# Editing a nanobody against a DUF3293 protein

The target is a DUF3293 domain-containing protein from Nitrosomonadales.

Target sequence, possibly one domain of the protein: MITSPLLESYESADYHVDASPSFILKIGIHSPELESIYKTSHKHTAAFITAFNPCSQELSNQENKDRNHKLENLIESLHVDYIHGEGKCGHEDWDGEESFLIFGISEKKASEIGKEFKQNAIVWCDKDAIPQLLLLK

Starting nanobody, numbered sequentially along the chain: EVQLVESGGGLVQPGGSLRLSCTASGMIGSYNIMGWYRQAPGNQRELAATITTTGLTEYADSVKGRFTISRDKNTVYLQMNSLKPEDTAVYYCHLENFLNLAVDDEYWGQGTQVTVSS

This is the structural model for those sequences.
Amino acid sequence: MITSPLLESYESADYHVDASPSFILKIGIHSPELESIYKTSHKHTAAFITAFNPCSQELSNQENKDRNHKLENLIESLHVDYIHGEGKCGHEDWDGEESFLIFGISEKKASEIGKEFKQNAIVWCDKDAIPQLLLLK
Amino acid sequence: EVQLVESGGGLVQPGGSLRLSCTASGMIGSYNIMGWYRQAPGNQRELAATITTTGLTEYADSVKGRFTISRDKNTVYLQMNSLKPEDTAVYYCHLENFLNLAVDDEYWGQGTQVTVSS
């Protein structure tokens, strides 16, 4: 079950994308940078997904890295383009959750990948390039 | 180009058990999700149970503790114990393929009737 403070944390977070130049996705705010990538890549969707901290239960750093290696291997086996990223609390200076921005994926497929890695939510971006929080529970 | 072959339905008394099986063939991704959905007369089709190729399962609340899903490669099994009249439905095998991530790529079996009646 997703609590109200946890939902607020997801909605206020910074979703860093390690592009060149790097940029930040914010829930509900249009991303000109993502829109530009859509135009040059001819993709129309993106999903920001992590395997860190399944069900929002803190794991060790090594366990989280191992889980993300499995997520990255899955993404690569599916032959889709992706960019590394990181979700961070917007006001704190501490390590966030290493993540992947995956392009050209349907909302349903992105949701199923998030569920495979026991995530409470993912960030979904349709063709309007306005990130939205997609609850998986 | 994916075919789903189901078996195992039938008539059983309340408290009884049935085991469904479904074998998928064709162009199936190394990662996929298989399972069963069910549809009682007059109702919408609803999830009963799913299992991914990595073994992650999901069950509807109404069947937890009574149904067990398992799989061996592209064959999925649903062990249904402690059956109740409300479990009466057509059970459809389902596969969600992951060969094309941009679109829904799912397949349905023809369905098998499960009837729980005294």
């Amino acid at each position: 079950m997703i609590t109200s403070p946890l939902l607020e944390s997801y909605e206020s977070a910074d979703y860093h994308v390690d592009a060149s130049p790097s940029f930040i996705l914010k829930i509900g705010i249009h991303s000109p940078e993502l829109e530009s990538i859509y135009k040059t890549s001819h993709k129309h969707t993106a999903a920001f997904i992590t395997a860190f901290n399944p069900c929002s239960q803190e794991l060790s750093n090594q366990e989280n890295k191992d889980r993300n290696h499995k997520l990255e291997n899955l993404i690569e086996s599916l032959h889709v383009d992706y960019i590394h990223g990181e979700g961070k609390c917007g006001h704190e200076d501490w390590d966030g959750e290493e993540s992947f921005l995956i392009f050209g994926i349907s909302e349903k497929k992105a949701s199923e990948i998030g569920k495979e890695f026991k995530q409470n939510a993912i960030v979904w971006c349709d063709k309007d390039a306005i990130p939205q929080l997609l609850l998986l529970k | 180009e994916v075919q789903l072959v189901e078996s195992g339905g039938g008539l059983v008394q309340p408290g009884g058990s049935l085991r469904l099986s479904c074998t998928a063939s064709g162009m199936i991704g190394s990662y996929n999700i298989m399972g069963w959905y069910r549809q009682a007369p007059g109702n919408q089709r609803e999830l009963a149970a799913t299992i991914t190729t990595t073994g992650l399962t999901e069950y509807a609340d109404s069947v937890k503790g009574r149904f067990t899903i398992s799989r061996d490669k592209n064959t999925v099994y649903l062990q249904m114990n402690s059956l109740k009249p409300e479990d009466t439905a057509v059970y459809y095998c389902h596969l969600e393929n992951f060969l094309n991530l941009a679109v829904d790529d799912e397949y349905w079996g023809q369905g098998t009737q499960v009837t729980v009646s005294s």

All structures and outcomes here are computed predictions, and none has been confirmed by experiment.

1. The first candidate makes the edits I33L, L101Y and V103N to the starting nanobody, our initial template. Ile33 rests on the target's Glu112, and Val103 has a backbone hydrogen bond with target Lys109. Leu101 sits against target Leu78, Val80, Ile105 and Lys109 while pairing backbones with Ser106. The set is predicted to impair binding severely. No reliable complex emerges, so the cause is uncertain, but tyrosine may be too bulky for the hydrophobic patch that leucine occupies.

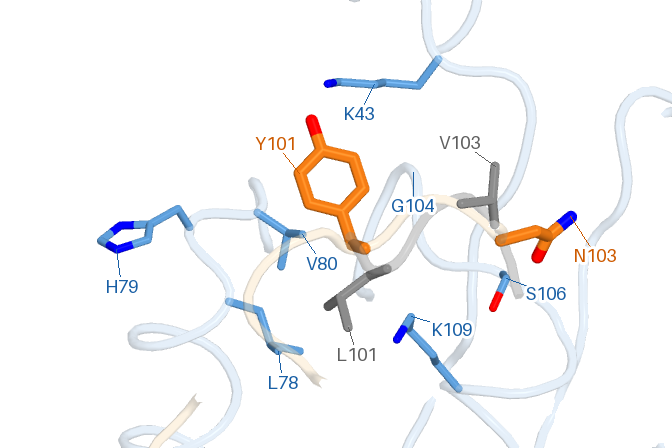
L101Y and V103N near target Leu78, Val80, Ser106 and Lys109, with old side chains in gray, new ones in orange and target residues in blue. The close-ups each come from a single predicted structure, whose polar contacts are dashed; some don't hold up in repeat predictions, and the text doesn't count them.

2. F98Y, N100K and D104G all fall in the binder's CDR3 loop. Phe98 lies against target Lys109 and Glu112, while Asn100 grazes Lys109 and Asp104 brushes target Ser106, Lys108 and Lys109. These edits are expected to reduce affinity sharply. The candidate cannot be placed with confidence. Adding a positive charge and removing a negative one beside two target lysines could be to blame, as could the new hydroxyl at 98.

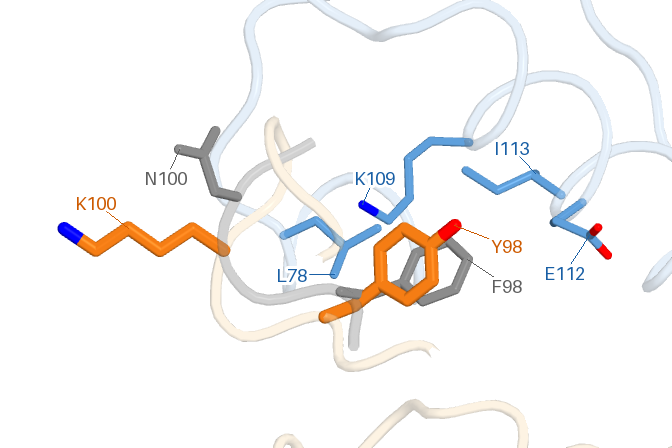
F98Y and N100K, overlaid on the template's pose, beside target Leu78, Lys109, Glu112 and Ile113.

3. F98N changes only the CDR3 ring that leans on target Lys109 and Glu112. It is predicted to impair binding greatly, and leaves no trustworthy pose. Lysine and glutamate have hydrocarbon stems beneath their charged tips, and a phenyl ring probably covers these far better than a small polar amide.

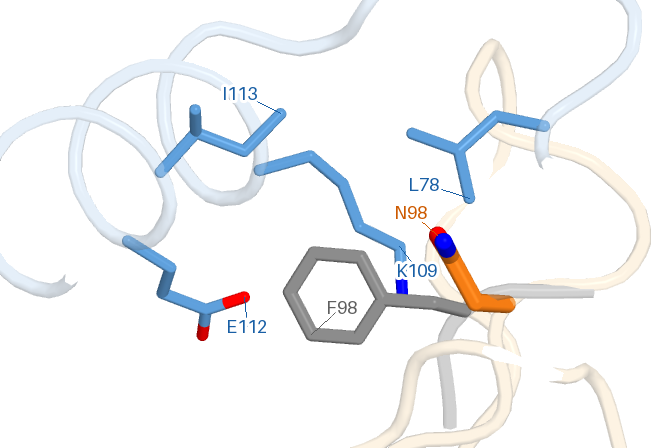
F98N with target Leu78, Lys109, Glu112 and Ile113.

4. Next come Y31M, N100Y and L101Y. In CDR1, Tyr31 touches target Leu74 and Glu116, hydrogen bonding to the latter. Asn100 skims target Lys109, and Leu101 fills the target patch around Leu78, Val80 and Ile105. Much reduced affinity is expected. The new contacts are unresolved, but methionine lacks tyrosine's hydroxyl, and a ring at 101 is again a suspect.

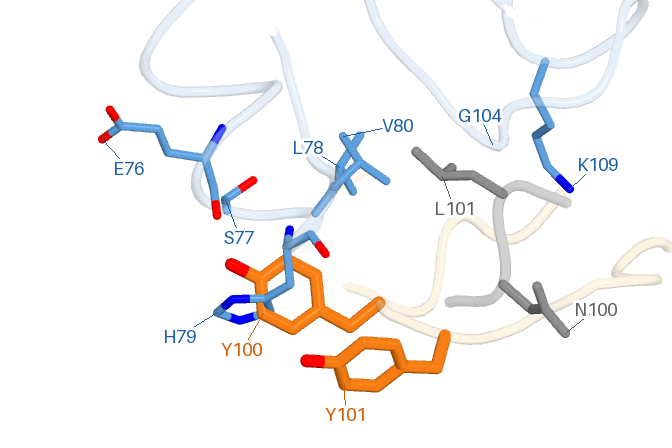
L101Y and N100Y, overlaid on the template's pose, near target Ser77, Leu78, Val80 and Lys109.

5. This candidate combines L56E, E96N and L101F. Leu56 in CDR2 rests on target Glu116, Glu96 in CDR3 lies against target Lys108 near the like-charged Glu112, and Leu101 occupies its hydrophobic patch. The prediction is badly impaired binding, with no dependable arrangement of the two proteins. A glutamate at 56 may repel Glu116, and phenylalanine may crowd the patch, though the effects cannot be separated.

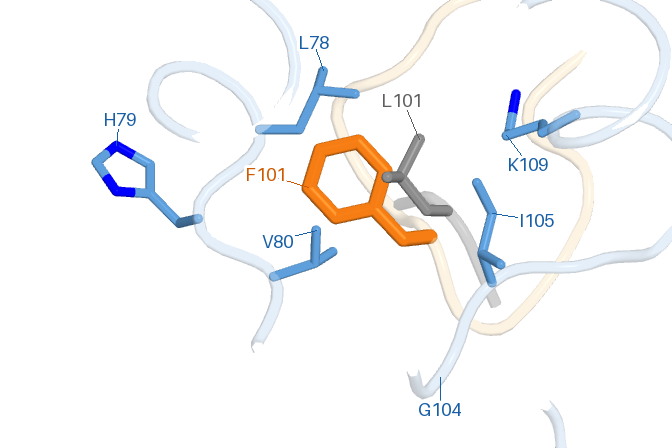
L101F among target Leu78, Val80, Ile105 and Lys109.

6. T54F and L56I alter two CDR2 residues that touch target Glu116, with Thr54 also forming a hydrogen bond to it. The pair is expected to reduce affinity. The pose is uncertain, but phenylalanine's side chain cannot supply that bond, and isoleucine's branching near the backbone may fit less comfortably.

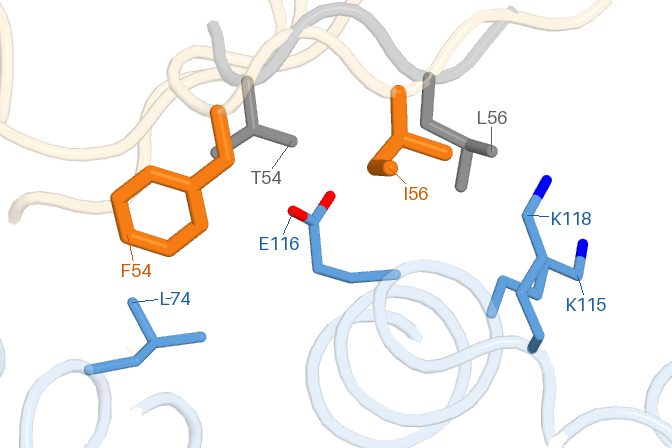
T54F and L56I near target Leu74, Lys115, Glu116 and Lys118.

7. T54V replaces the hydroxyl of binder Thr54, a hydrogen bond partner of target Glu116, with a methyl group. This is predicted to impair binding. Although no firm pose is available, the two side chains are so alike in shape that the likely cost is losing the bond without reaching anything new.

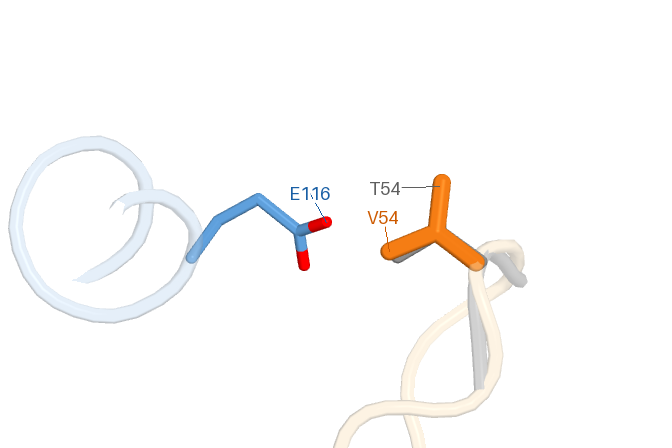
T54V, overlaid on the template's pose, next to target Glu116.

8. T52R puts a long, positive side chain in CDR2, where Thr52 hydrogen bonds to target Glu116. The edit is predicted to improve binding, and this candidate becomes the template. Arg52 forms salt bridges with target Glu112 and Glu116, bonds to the backbone of Glu112, and lies along Lys115 and Glu116. Its reach and charge appear to suit these two acids, one helical turn apart. Elsewhere, target Ser106 trades one hydrogen bond with binder Leu101 for one with Asp104.

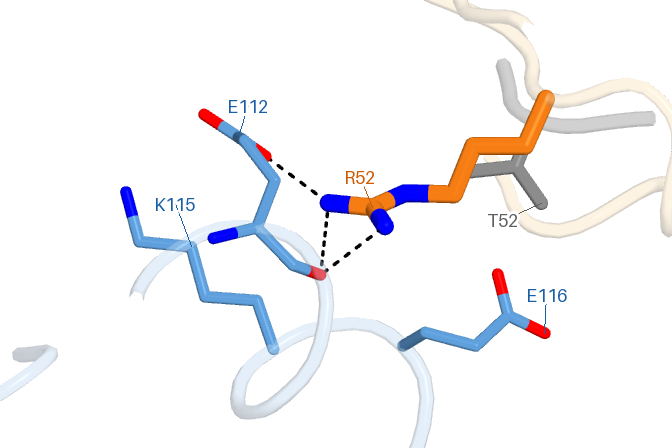
T52R with target Glu112, Lys115 and Glu116.

9. R52S and E96D shorten two binder side chains: the arginine bridging target Glu112 and Glu116, and the glutamate resting on target Lys108. Together they are expected to reduce affinity. Ser52 keeps just a hydrogen bond to Glu116, while Asp96 gains a salt bridge with target Lys109 but stays near Glu112. Binder Asn100 and Val103 lose their backbone bonds to Lys109, and Asp104 its bond to target Ser106. The new bridge probably cannot repay these losses.

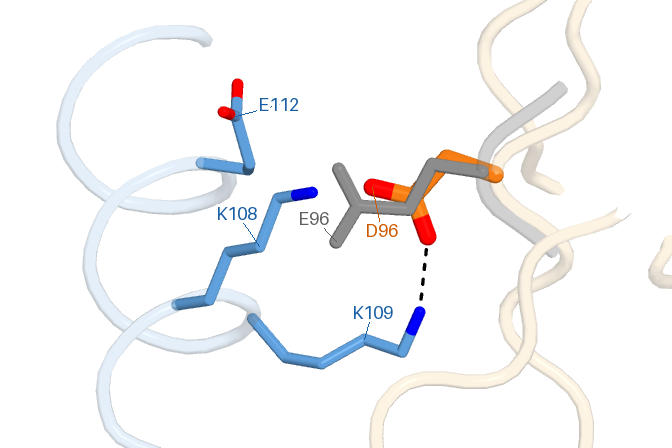
E96D beside target Lys108, Lys109 and Glu112.

10. A102E and D105E sit at the fringe of the CDR3 contact, where Ala102 only brushes target Gly104, Ile105 and Ser106, and Asp105 hardly reaches target Lys109. Enhanced affinity is expected, and both edits enter the template. Glu102 forms a salt bridge with target Lys43 and settles against Gly104, while Glu105 remains marginal. The new charge pair is the likeliest source of the gain, which comes despite binder Arg52 leaving Lys115 and Asn100 losing its backbone bond to Lys109.

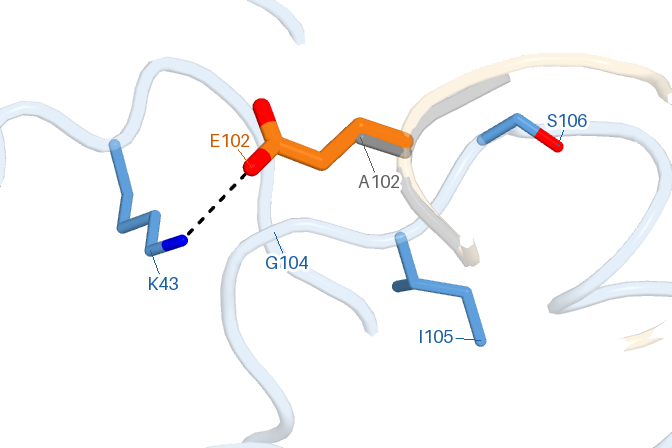
A102E with target Lys43, Gly104, Ile105 and Ser106.

11. L56N, F98V and E106Q change the leucine on target Glu116, the ring on Lys109 and Glu112, and a CDR3 glutamate that forms a salt bridge with target Lys108. The combination is predicted to impair binding heavily. With no credible pose to inspect, a reasonable guess is that it gives up both nonpolar coverage and a useful charge pair.

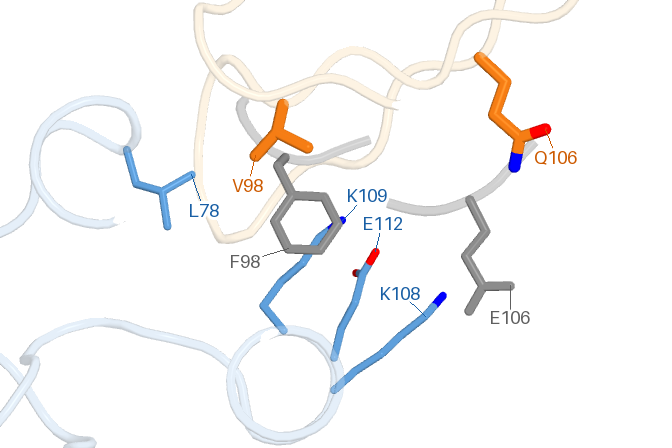
F98V and E106Q near target Leu78, Lys108, Lys109 and Glu112.

12. The edits here are T54Y, L56A and N97S. Binder Thr54 hydrogen bonds to target Glu116, Leu56 leans on the same residue, and Asn97 has a backbone bond with target Lys109. The trio is predicted to improve binding and is carried forward. Tyr54 spreads across target Lys70, Leu74, Glu116 and Phe117. Binder Thr53, Tyr54 and Ala56 make backbone bonds to Glu116, and Ser97 preserves the one to Lys109. These gains seem to outweigh Arg52 losing its Glu116 bridge and Glu112 backbone bond, and Leu101 slipping off Lys109. Why tyrosine fares differently from phenylalanine in candidate 6 is unclear, though its hydroxyl or the smaller neighbor at 56 could matter.

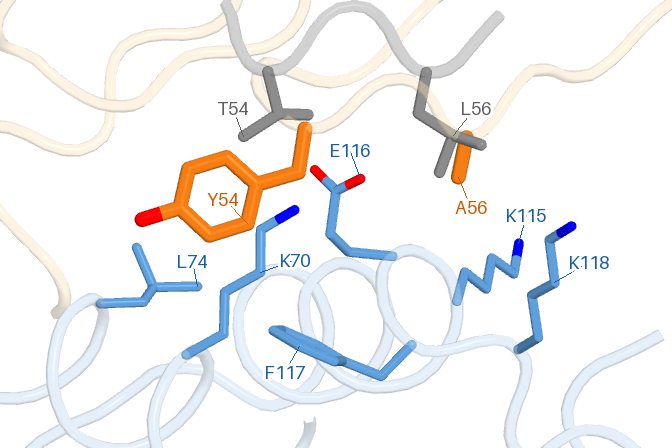
T54Y and L56A with target Lys70, Leu74, Glu116 and Phe117.

13. R52Y, A56H and N100S follow. Arg52 now bridges to target Glu112 and touches Glu116 and the like-charged Lys115. Ala56 contacts Glu116, and Asn100 again has a backbone bond with target Lys109. The candidate is expected to enhance affinity and takes over as the template. Tyr52 covers Glu112, Lys115 and Glu116. His56 retains the backbone bond to Glu116, adding contact with Lys115 and a hydrogen bond to target Lys118. Ser100 keeps the Lys109 bond, and binder Glu96 shifts its packing from Lys108 to Lys109. The two rings plausibly cover the helix well while avoiding arginine's repulsion from Lys115.

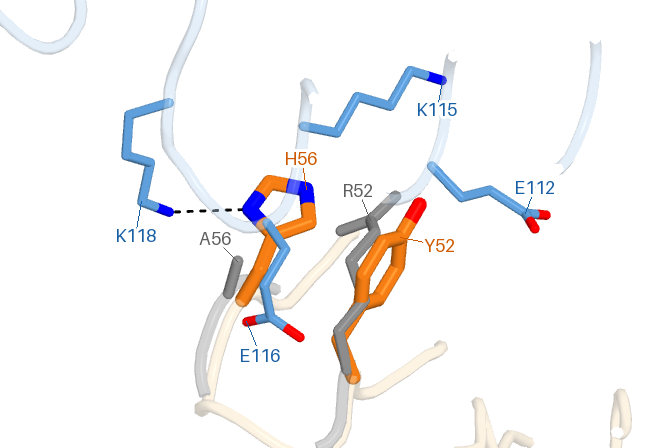
R52Y and A56H along target Glu112, Lys115, Glu116 and Lys118.

14. Y52T, Y54T and H56K replace the three CDR2 rings, which together contact target Lys70, Leu74, Glu112 and Lys115 through Lys118. Binding is predicted to be greatly impaired. Both threonines hydrogen bond to Glu116 but reach none of the tyrosines' other partners, and Lys56 lacks the bond to Lys118. The binder also loses Gly55's backbone bond to Glu116, Glu58's salt bridge with Lys115 and Phe98's contact with Glu112. A smaller footprint and an added positive charge near target lysines probably both contribute.

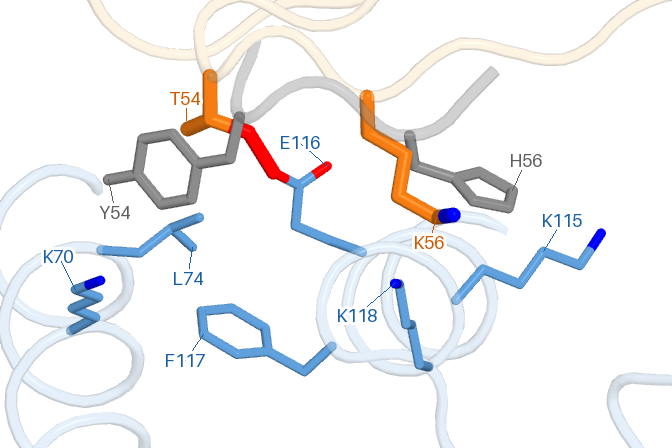
Y54T and H56K near target Lys70, Leu74, Lys115, Glu116, Phe117 and Lys118.

15. I33T and Y54S exchange the CDR1 isoleucine on target Glu112 and the tyrosine spanning target Lys70, Leu74, Glu116 and Phe117. They are expected to reduce affinity steeply. No convincing complex is found. Both edits put a small polar group in place of a larger packing surface, so either could be responsible.

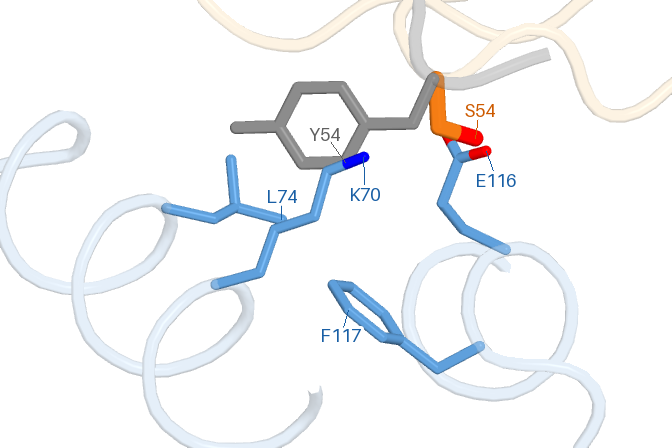
Y54S, overlaid on the template's pose, with target Lys70, Leu74, Glu116 and Phe117.

16. S30R, Y54M and S97T place one edit in each CDR. Ser30 grazes target Ser77, Tyr54 covers the target surface around Lys70 and Phe117, and Ser97 has a backbone bond with target Lys109. The set is predicted to impair binding. Arg30 finds no stable partner, and Thr97 keeps the bond. Met54 holds on to target Leu74, Glu116 and Phe117 but misses Lys70, suggesting that a flexible chain only partly replaces the ring.

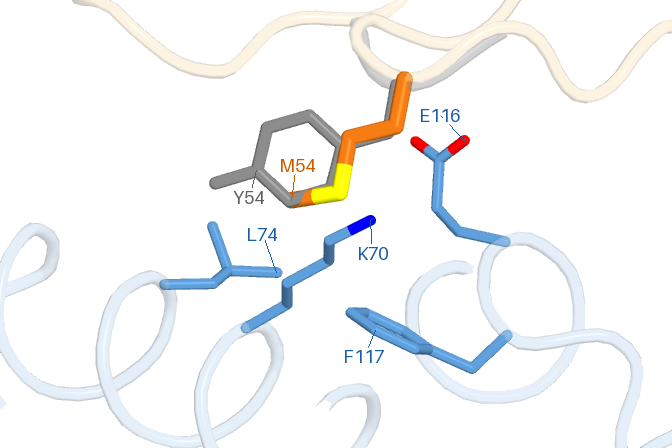
Y54M beside target Lys70, Leu74, Glu116 and Phe117.

17. F98D puts an acid in place of binder Phe98, which in this template nestles among target Leu78, Lys109, Glu112 and Ile113. Strongly reduced affinity is expected. Asp98 touches only Leu78. Binder Glu96 and Ser100 also lose contacts with Lys109, and Leu101 loses target Ile105. Despite the nearby lysine, this site appears to need nonpolar bulk, and Glu112 may repel the new charge.

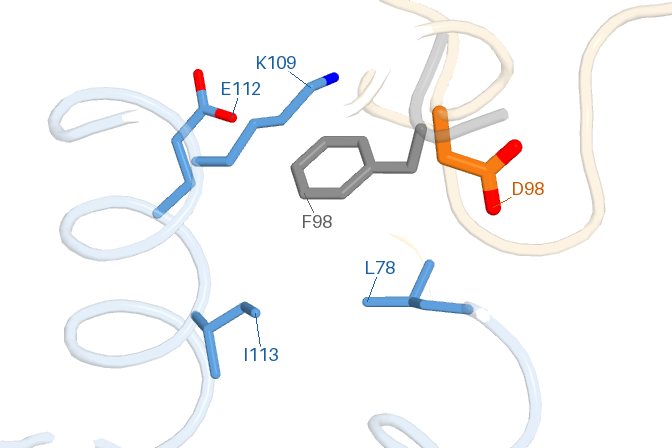
F98D among target Leu78, Lys109, Glu112 and Ile113.

The best design overall is candidate 13. Relative to the start it carries T52Y, T54Y, L56H, N97S, N100S, A102E and D105E, which together are predicted to improve binding greatly and give a confidently modelled interface.

Final sequence: EVQLVESGGGLVQPGGSLRLSCTASGMIGSYNIMGWYRQAPGNQRELAATIYTYGHTEYADSVKGRFTISRDKNTVYLQMNSLKPEDTAVYYCHLESFLSLEVDEEYWGQGTQVTVSS

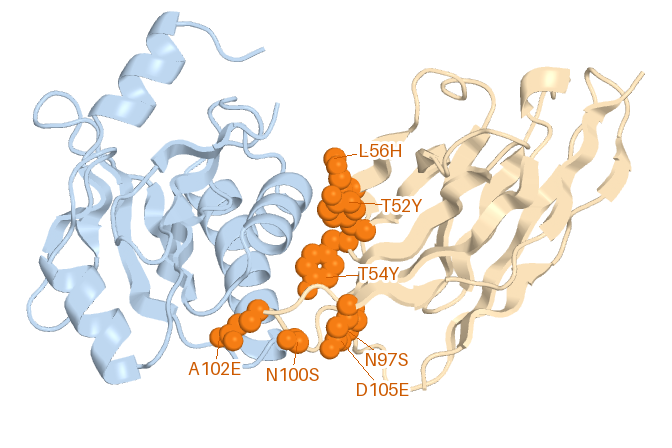
The whole final complex, with the target in pale blue, the binder in pale orange and side chains that differ from the start as orange spheres.

For this target, the predictions favor broad coverage of the helix running from Lys108 to Phe117. In the binder's CDR2, that means tyrosines at 52 and 54 and histidine at 56, although each arrives alongside other edits. Arginine at 52 also helps when it alone replaces threonine. Target Glu116 is the hub, held by hydrogen bonds from binder Tyr31 and the backbone of residues 53 to 56, while binder Ile33 covers target Glu112.

In CDR3, the predictions favor Phe98 against target Leu78, Ile113 and the stems of Lys109 and Glu112, with Leu101 on the adjacent hydrophobic patch. Around this core, binder glutamates at 58, 96, 102 and 106 pair with target Lys115, Lys108 and Lys43. The clearest things to avoid are small polar or acidic residues at 98 and valine at 54. On the weaker evidence of combined edits, the predictions also argue against aromatic rings at 101, shrinking the CDR2 tyrosines, and adding positive charge or removing acids beside the target's lysines.